# Shaping a minibinder against FtsZ

The binder covers two neighbouring surfaces of the cell division protein FtsZ from Bifidobacterium longum: a helical stretch with exposed leucine and phenylalanine side chains, and a hydrophobic sheet whose edge strand offers backbone hydrogen bonds. All structures and binding outcomes here are computed, and none comes from measurement.

Target sequence: MDKQELQMAKKLNAGFRVLDDISDMNSYIHVDWSDIKAAMGGNDLAWSGAGQAEGTDGIVEAAKRAMASFSNDSLKMMNAVCISFACSAHEKLQKVTRAVDEIRACVQPDAMIVWGMMFDGQIDSGGEVTVIGFGRCSDSV

Starting binder sequence: SSKSLLFVIFLLIFAAFGGYRALLKKKEQRKKVVEEGLDKVIKIAEKMGREKTVSYMKKNRKKIVEEFLKI

Backbone model:
């Protein structure tokens, strides 16, 4: 596995653990597929970014790192943002909502934001954040 | 539920492109993006030895693509 593939494997690891343990759906909470379909509807562009950090406020830092991967032009075009958090089941909800607030501050105030959480027993603190933005070509100015 | 798994698979597909910009306007372009992303996720999962994930995604490949095209 080359260096780029290894980095990708680290980013996908929490999602793979959820899929590996199909019988334990308790490892994943909080997003209805209908909300994702609403976020994608009417849009014809998509962007993705990811961030990771450890430590007490690592989930907030991970969110900031995820958003740093988008250009300002991309951020201006986003009508909707889908966020996935991979973190400890013991993570404080207040920190997760702070991470959502950091992401909201990067996009237009009327952008639709949906988010969900995956719990990973191998994460002690902080976590991984995946952000997918959706927009329309006609909204670019 | 099966719809929660679709969300996880959706995230994996787009995360696999790593900063990817996709034009999704045409249905054929959406099919290509989804198929390529899913195949990349499967390849990474195979190299990691994630046998259950690989089996699930291969078994359900057509269904996953079909659900994403309905959007």
């Amino acid at each position: 596995m080359d260096k780029q593939e290894l980095q990708m494997a680290k980013k996908l690891n929490a999602g793979f653990r959820v899929l590996d343990d199909i019988s334990d759906m308790n490892s994943y909470i909080h997003v209805d597929w209908s909300d994702i379909k609403a976020a994608m509807g009417g849009n014809d562009l998509a962007w993705s970014g990811a961030g990771q950090a450890e430590g007490t406020d690592g989930i907030v830092e991970a969110a900031k790192r995820a958003m740093a991967s988008f250009s300002n032009d991309s951020l201006k075009m986003m009508n909707a943002v889908c966020i996935s958090f991979a973190c400890s089941a013991h993570e404080k909800l207040q920190k997760v909502t702070r991470a959502v607030d950091e992401i909201r501050a990067c996009v237009q105030p009327d952008a639709m934001i949906v988010w969900g959480m995956m719990f990973d027993g191998q994460i002690d603190s902080g976590g991984e954040v995946t952000v997918i933005g959706f927009g329309r070509c006609s909204d670019s100015v | 539920s099966s719809k929660s798994l679709l969300f996880v698979i959706f995230l994996l597909i787009f995360a696999a492109f790593g900063g990817y910009r996709a034009l999704l306007k045409k249905k054929e372009q959406r099919k290509k993006v989804v198929e390529e992303g899913l195949d990349k996720v499967i390849k990474i999962a195979e190299k990691m030895g994630r046998e259950k994930t690989v089996s699930y995604m291969k078994k359900n490949r057509k269904k996953i693509v079909e659900e994403f095209l309905k959007i």

The binder has 71 residues and three helices. The first helix lies against both surfaces, the following loop runs along the target's edge strand from Asp44 to Ser48, and the other helices cover the target's Phe16 and Trp33. Each design edits the incumbent, the best binder so far, beginning with the starting sequence.

## Design 1

Would changing glycine 19 to isoleucine and arginine 50 to isoleucine strengthen the binder's grip? No, the predicted grip is far weaker.

In the incumbent, Gly19 makes backbone hydrogen bonds with the target's Ser48. Arg50 holds the target's helix through a hydrogen bond to Asn13, packing against Phe16 and a salt bridge to Asp20. Isoleucine cannot supply arginine's polar bonds, which may explain the loss, but the variant has no reliable placement and neither edit is isolated.

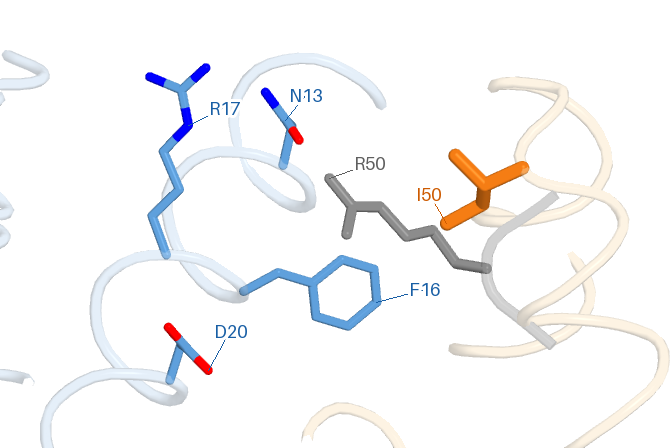
Arginine 50 to isoleucine, with the old side chain gray, the new one orange, and the target's Asn13, Phe16, Arg17 and Asp20 blue. Throughout, dashed lines are the polar contacts of just the one model drawn; a bond that most other predictions lack is treated as absent in the text.

## Design 2

How would lysine 3 to phenylalanine and leucine 12 to isoleucine change engagement with the target? They weaken predicted engagement.

The incumbent's Lys3 rests on the target's Trp33, and its Leu12 fits against the target's Leu12, Gly15 and Phe16. Isoleucine branches nearer the backbone and may fit poorly between these helices. The variant's position is too uncertain to show this or to clear the phenylalanine of blame.

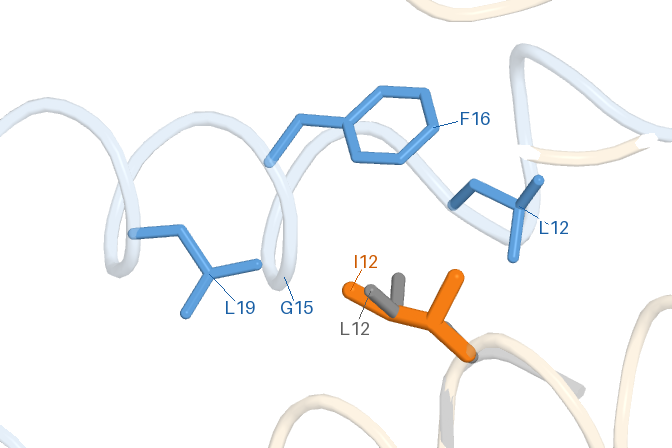
Leucine 12 to isoleucine, beside the target's Leu12, Gly15, Phe16 and Leu19.

## Design 3

Is the variant with glycine 19 to aspartate and leucine 23 to lysine going to bind worse? No, it is predicted to bind about equally, so the incumbent stays.

Binder position 19 loses its bonds to the target's Ser48, but the neighbouring Gly18 picks up a backbone bond there, perhaps compensating. Position 23 shifts from the target's Leu45 to Asp44. This loop seems able to rearrange along the strand.

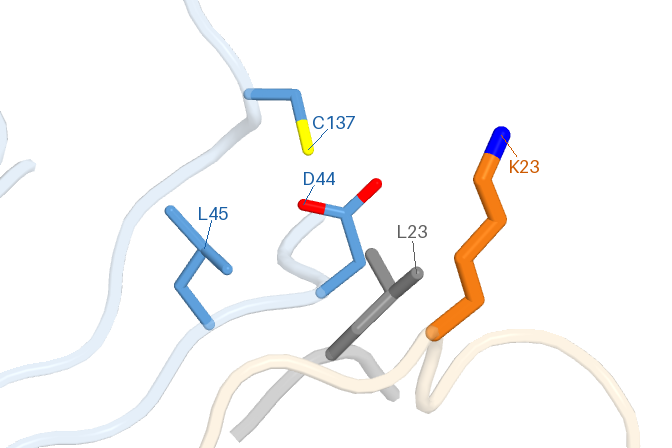
Leucine 23 to lysine, near the target's Asp44, Leu45 and Cys137.

## Design 4

Would serine 1 to valine and phenylalanine 7 to tyrosine tighten the grip? No, modelled binding stays roughly where it was, and neither edit is kept.

Position 1 has no lasting contact in either form. Tyr7 preserves the packing against the target's Val31 and Ile36, reaches Ile29 and hydrogen bonds to the backbone of Ile83. That bond may only repay the cost of taking a hydroxyl out of water.

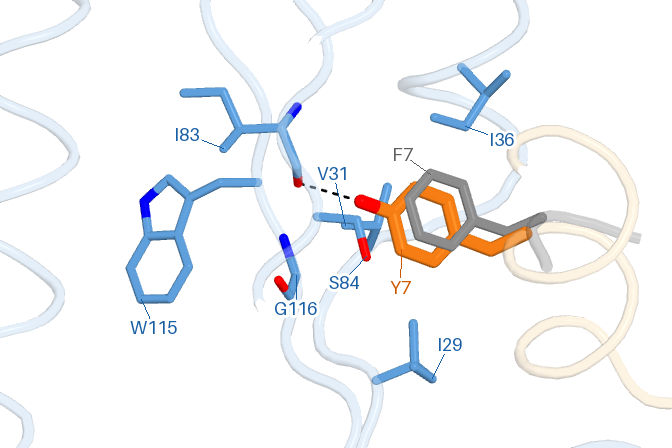
Phenylalanine 7 to tyrosine, among target residues including Ile29, Val31, Ile36 and Ile83.

## Design 5

How would methionine 48 to alanine and arginine 50 to asparagine affect engagement? They greatly weaken it in the prediction.

The incumbent's Met48 covers the target's Ala9 and Phe16, while Arg50 spans the target's Asn13, Phe16 and Asp20. Both replacements are shorter, and asparagine has no charge, so they may uncover Phe16 and forfeit the salt bridge. No dependable arrangement emerges to confirm it.

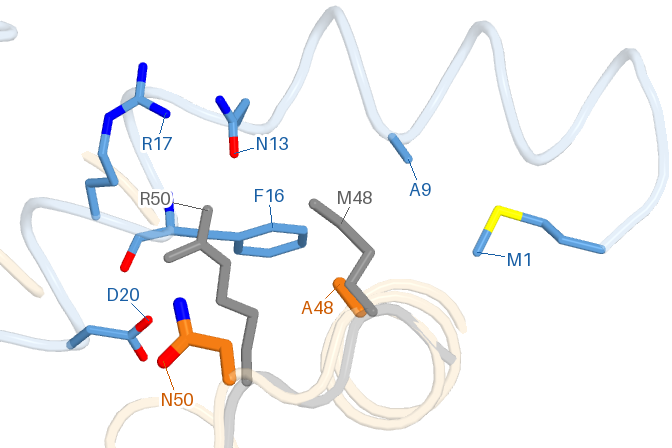
Methionine 48 to alanine and arginine 50 to asparagine, laid onto the incumbent's pose near the target's Ala9, Asn13, Phe16 and Asp20.

## Design 6

Is the variant with arginine 50 to methionine and phenylalanine 68 to methionine going to bind worse? Yes, it is predicted to bind far worse.

The incumbent's Phe68 lies against the target's Trp33. Methionine at position 50 offers much of arginine's length, but not its polar bonds to the target's Asn13 and Asp20. All three designs lacking Arg50 cannot be placed reliably, which points to that residue, although each carries a second edit.

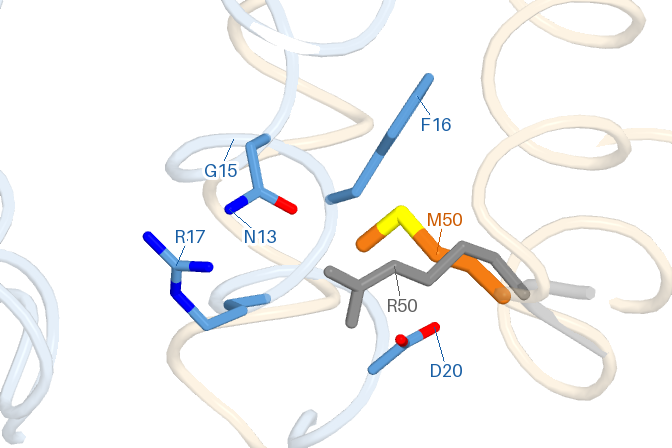
Arginine 50 to methionine, laid onto the incumbent's pose beside the target's Asn13, Phe16, Arg17 and Asp20.

## Design 7

Would leucine 11 to isoleucine and alanine 22 to isoleucine strengthen the grip? Yes, predicted binding is far stronger, and this design becomes the incumbent.

The binder's Ile11 keeps contact with the target's Ser84 and adds Thr130. The binder's Ile22 retains the backbone bond to the target's Ala46 and now packs against it too. Elsewhere, the binder's Leu24 reaches the target's Phe134, while Gly19 loses its backbone pairing with the target's Ser48.

Isoleucine favors an extended backbone, so it may steady the loop along the edge strand while adding hydrophobic cover to the sheet. The gain belongs to the pair, since neither edit appears alone.

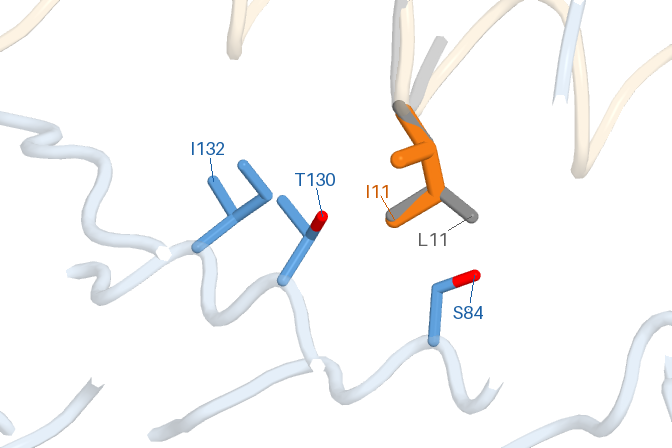
Leucine 11 to isoleucine, beside the target's Ser84, Thr130 and Ile132.

## Design 8

How would tyrosine 20 to glutamate and arginine 21 to proline change engagement? They strengthen computed engagement, and both pass into the new incumbent.

Binder position 20 only grazes the target before and after. Pro21 sits against the target's Trp47, whereas arginine lay on Leu45. The binder's Leu5, Phe14 and Ala15 also gain contacts with the target's Ile22, Met40 and Lys11, respectively. Proline packs well on aromatic rings and stiffens loops, which may help here, though the glutamate could contribute too.

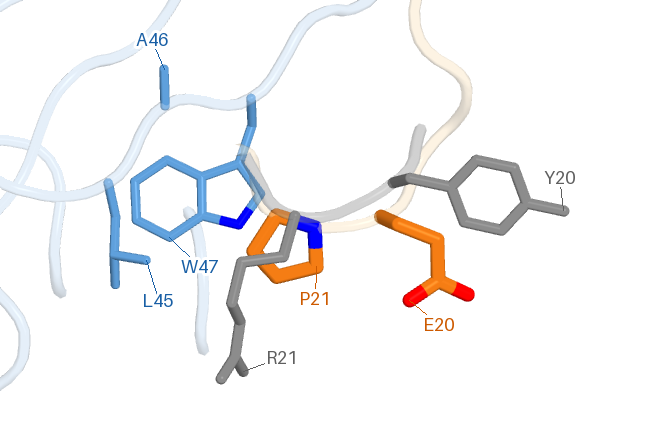
Tyrosine 20 to glutamate and arginine 21 to proline, along the target's Leu45, Ala46 and Trp47.

## Design 9

Is the variant with leucine 24 to phenylalanine and phenylalanine 68 to serine going to bind worse? No, expected binding is about equal, and the incumbent stands.

Phe24 keeps the backbone bond to the target's Asp44 and spreads onto Met40, Asn43, Leu45 and Ala46. However, Ser68 scarcely reaches the target's Trp33, and the binder's Phe10 loses the target's Cys82 and Phe134. Gains and losses may cancel.

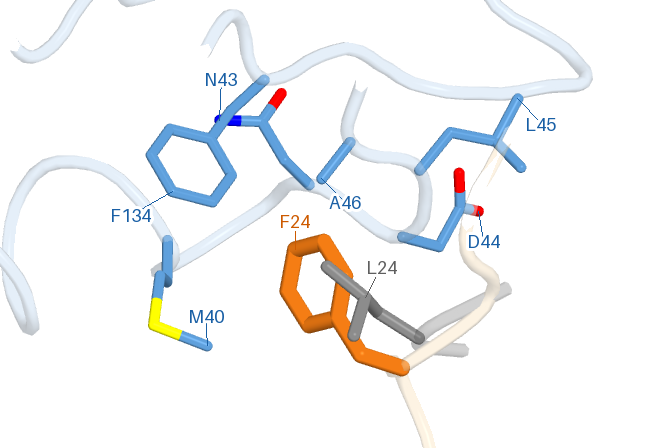
Leucine 24 to phenylalanine, among target residues including Met40, Asp44, Ala46 and Phe134.

## Design 10

Would proline 21 to glutamate and valine 41 to isoleucine improve the grip? No, predicted binding holds roughly level, and the edits are dropped.

Glu21 lies against the target's Leu45 and Trp47 and hydrogen bonds to the latter, so proline is apparently not the only good partner for that ring. Ile41 touches the target's Phe16 as valine does, finding no new partner with its extra carbon.

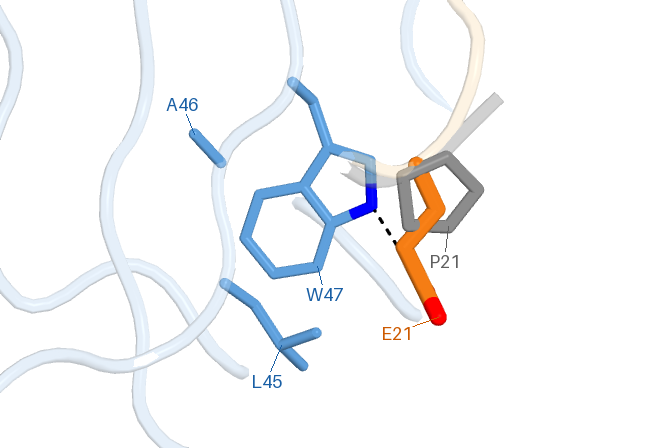
Proline 21 to glutamate, beside the target's Leu45, Ala46 and Trp47.

## Design 11

How would alanine 15 to isoleucine and lysine 47 to phenylalanine alter engagement? They weaken modelled engagement.

Ile15 adds packing on the target's Leu12 and Thr130 but loses the backbone hydrogen bond to Lys11, and the adjacent binder residue, Phe14, leaves the target's Met40. Phe47 keeps the target's Met1 but gives up packing and a salt bridge with Glu5. Bulk at position 15 may nudge the first helix aside, though either edit could be responsible.

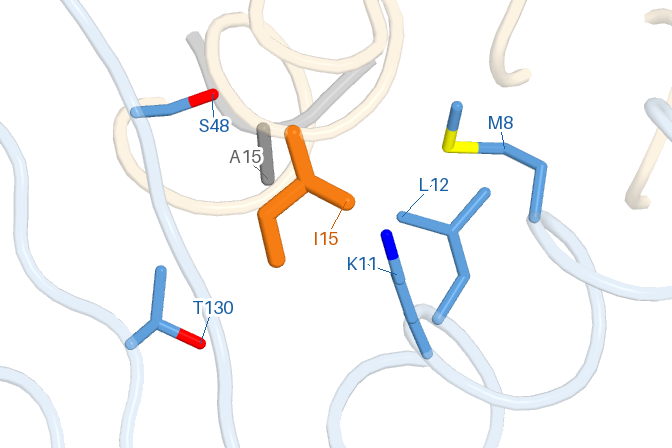
Alanine 15 to isoleucine, near target residues including Lys11, Leu12 and Thr130.

## Design 12

Is the variant with serine 4 to valine and methionine 48 to valine going to bind worse? No, it is computed to bind about equally, and the incumbent remains.

Position 4 only brushes the target with either residue. Val48 exchanges the target's Ala9 for Met1 while still covering Phe16, suggesting that a smaller hydrophobic side chain suffices if it reaches that ring.

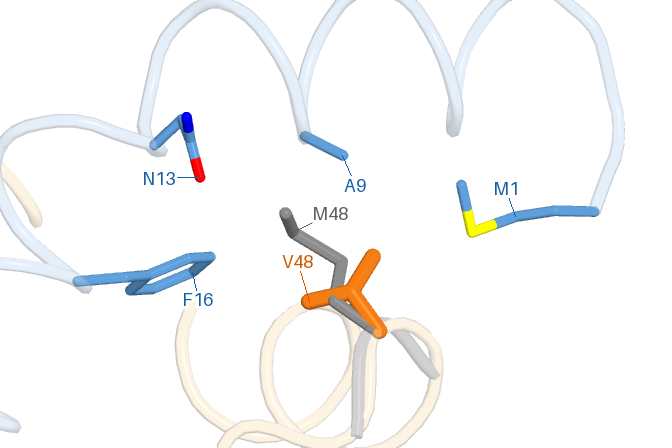
Methionine 48 to valine, beside the target's Met1, Ala9, Asn13 and Phe16.

## Design 13

Would proline 21 to glutamate and threonine 53 to valine strengthen the grip? No, predicted binding stays about the same, and neither edit carries forward.

Glu21 again hydrogen bonds to the target's Trp47. Valine resembles threonine in shape and preserves packing on the target's Phe16 and Leu19, but the hydrogen bonds to Phe16 and Asp20 disappear. Those bonds therefore seem dispensable in this setting.

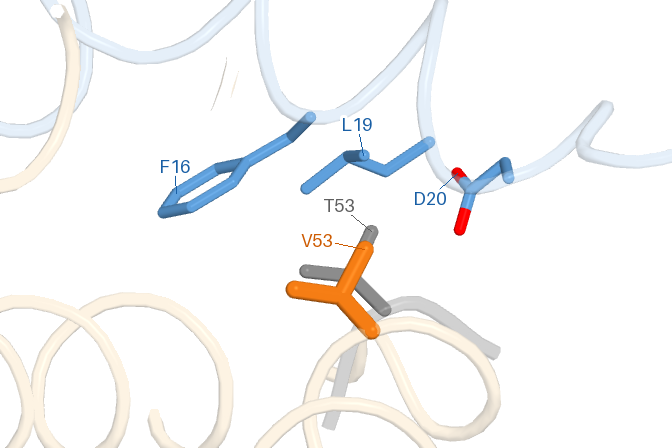
Threonine 53 to valine, beside the target's Phe16, Leu19 and Asp20.

## Design 14

How would methionine 48 to valine and glutamate 67 to tyrosine change engagement? They leave predicted engagement essentially unchanged, so the incumbent holds.

Val48 again meets the target's Met1 and Phe16. Tyr67 packs against and hydrogen bonds to the target's Trp33, which glutamate hardly reaches, while the binder's Tyr56 loses the target's Ile22. Extra contact with Trp33 brings no evident net benefit.

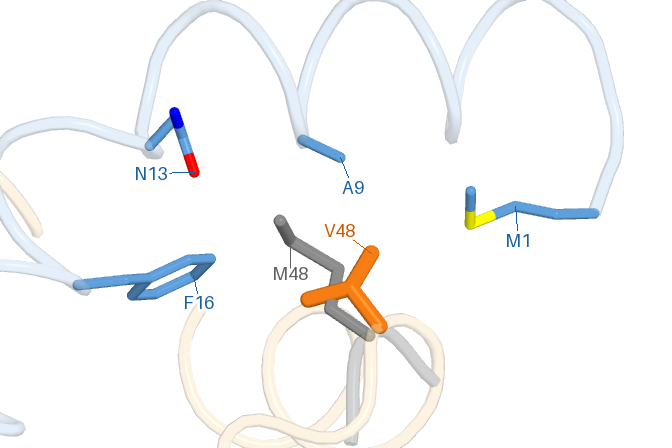
Methionine 48 to valine, with the target's Met1, Ala9, Asn13 and Phe16.

## Design 15

Is the variant with phenylalanine 7 to methionine and valine 8 to methionine going to bind worse? No, modelled binding is about equal, and the edits are not kept.

Met7 holds the target's Val31 and Ile36 but loses Ser84 and Gly116. The binder's Met8 keeps the target's Leu19 and Met118 and trades Gly15 for Tyr28. Flexible, nonpolar methionine appears to be an adequate substitute on this hydrophobic patch.

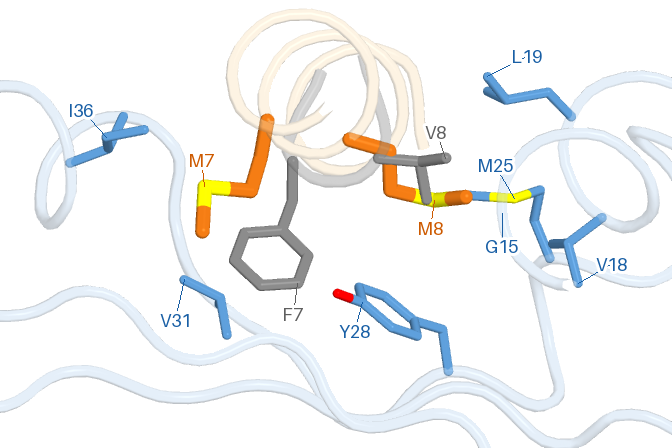
Phenylalanine 7 to methionine and valine 8 to methionine, among target residues including Leu19, Tyr28, Val31 and Ile36.

## Design 16

Would lysine 47 to methionine and tyrosine 56 to arginine tighten the grip? No, expected binding stays roughly where it was, as does the incumbent.

Met47 retains packing on the target's Met1 and Glu5 without the salt bridge, suggesting that this charge pair matters little. Arg56 replaces tyrosine's packing on the target's Ile22 with a hydrogen bond to the backbone of Leu19, possibly an even trade.

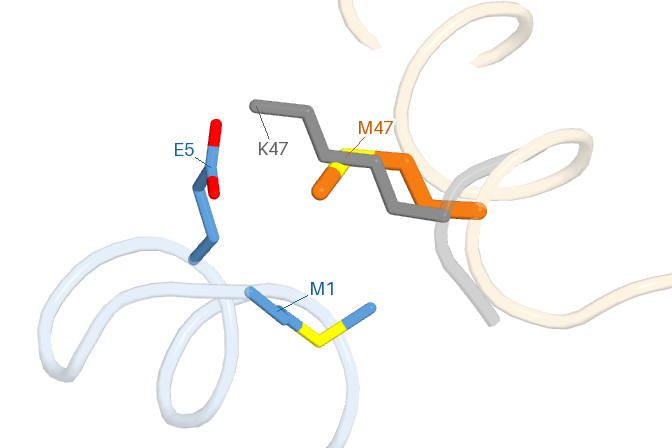
Lysine 47 to methionine, beside the target's Met1 and Glu5.

## Design 17

How would phenylalanine 14 to valine and lysine 25 to tyrosine affect engagement? They weaken predicted engagement.

The incumbent's Phe14 spans the target's Met40, Ala46, Ile132 and Phe134, and its backbone bonds to Ser48. Valine reaches only the target's Trp47 and Ile132. Tyr25 rests on the target's Asp44 just as lysine does, so losing the large ring over the sheet is the likelier cause.

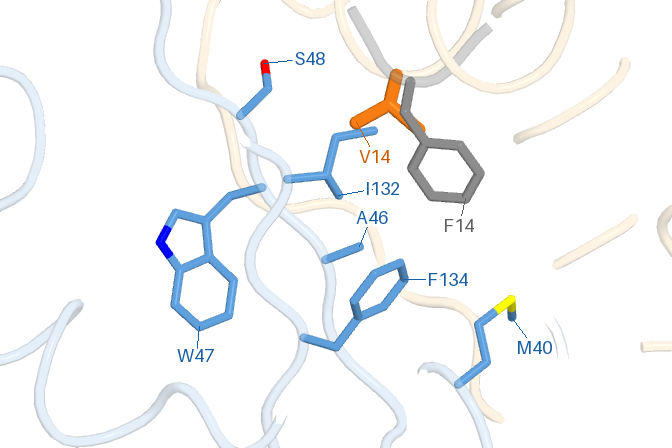
Phenylalanine 14 to valine, among target residues including Met40, Ala46, Ile132 and Phe134.

## Design 18

Is the variant with threonine 53 to arginine and methionine 57 to isoleucine going to bind worse? No, it is predicted to bind better and becomes the incumbent.

Where threonine bonds to the target's Phe16 and Asp20, Arg53 hydrogen bonds to the target's backbone at Leu19, Asp20 and Ile22. Carbonyls exposed at the end of a helix suit arginine's charge and hydrogen bond donors, so it may act as a cap. Position 57 goes from a faint touch on the target's Leu19 to no stable contact, though it could act through the binder's fold. The binder's Ser4 also gains hydrogen bonds to the target's Asp24 and Ser27.

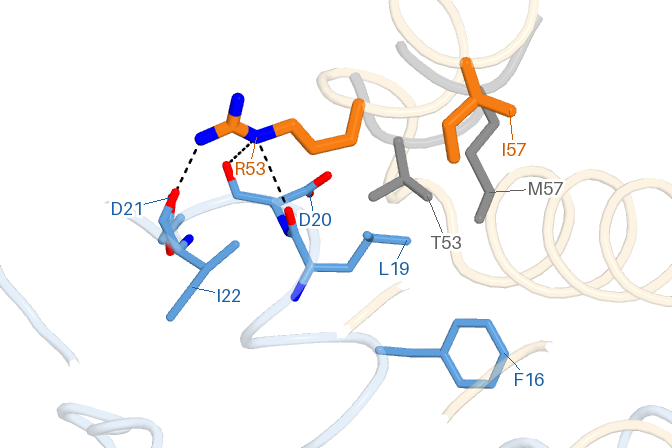
Threonine 53 to arginine and methionine 57 to isoleucine, near target residues including Leu19, Asp20 and Ile22.

## What does this target want from a binder?

Design 18 is the best overall, with a confidently modelled interface and far better predicted binding than the start. It combines the edits of designs 7, 8 and 18.

Final binder sequence: SSKSLLFVIFILIFAAFGGEPILLKKKEQRKKVVEEGLDKVIKIAEKMGREKRVSYIKKNRKKIVEEFLKI

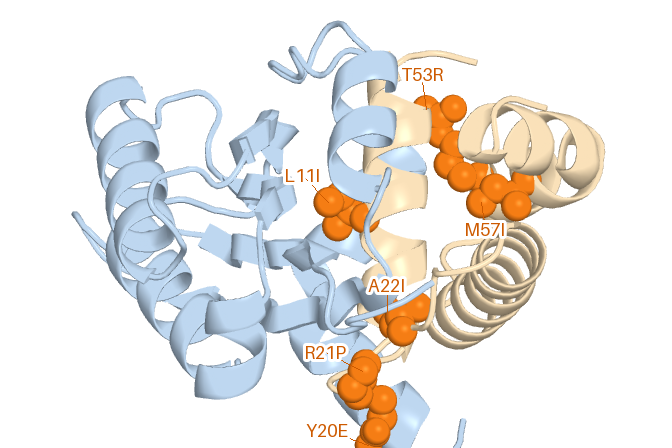
The whole final complex, with the target pale blue, the binder pale orange and side chains that differ from the start as orange spheres.

The predictions favor a hydrophobic face on the binder's first helix, with Phe7, Phe10, Ile11 and Phe14 over the sheet, and Val8 and Leu12 against the target's helix. Methionine is tolerated at positions 7 and 8. In the binder's loop, they favor Ile22 and Leu24 pairing with the edge strand, and proline or glutamate at position 21 against the target's Trp47.

Around the target's Phe16, they favor nonpolar cover from binder positions 44, 45 and 48, with arginine at 50 alongside the helix and at 53 by its end. Above all, they argue against replacing Arg50. Shrinking Phe14 also looks unfavorable, as do isoleucine at 12 with phenylalanine at 3, and isoleucine at 15 with phenylalanine at 47. Because every design carries two edits, each preference at a single position remains an inference.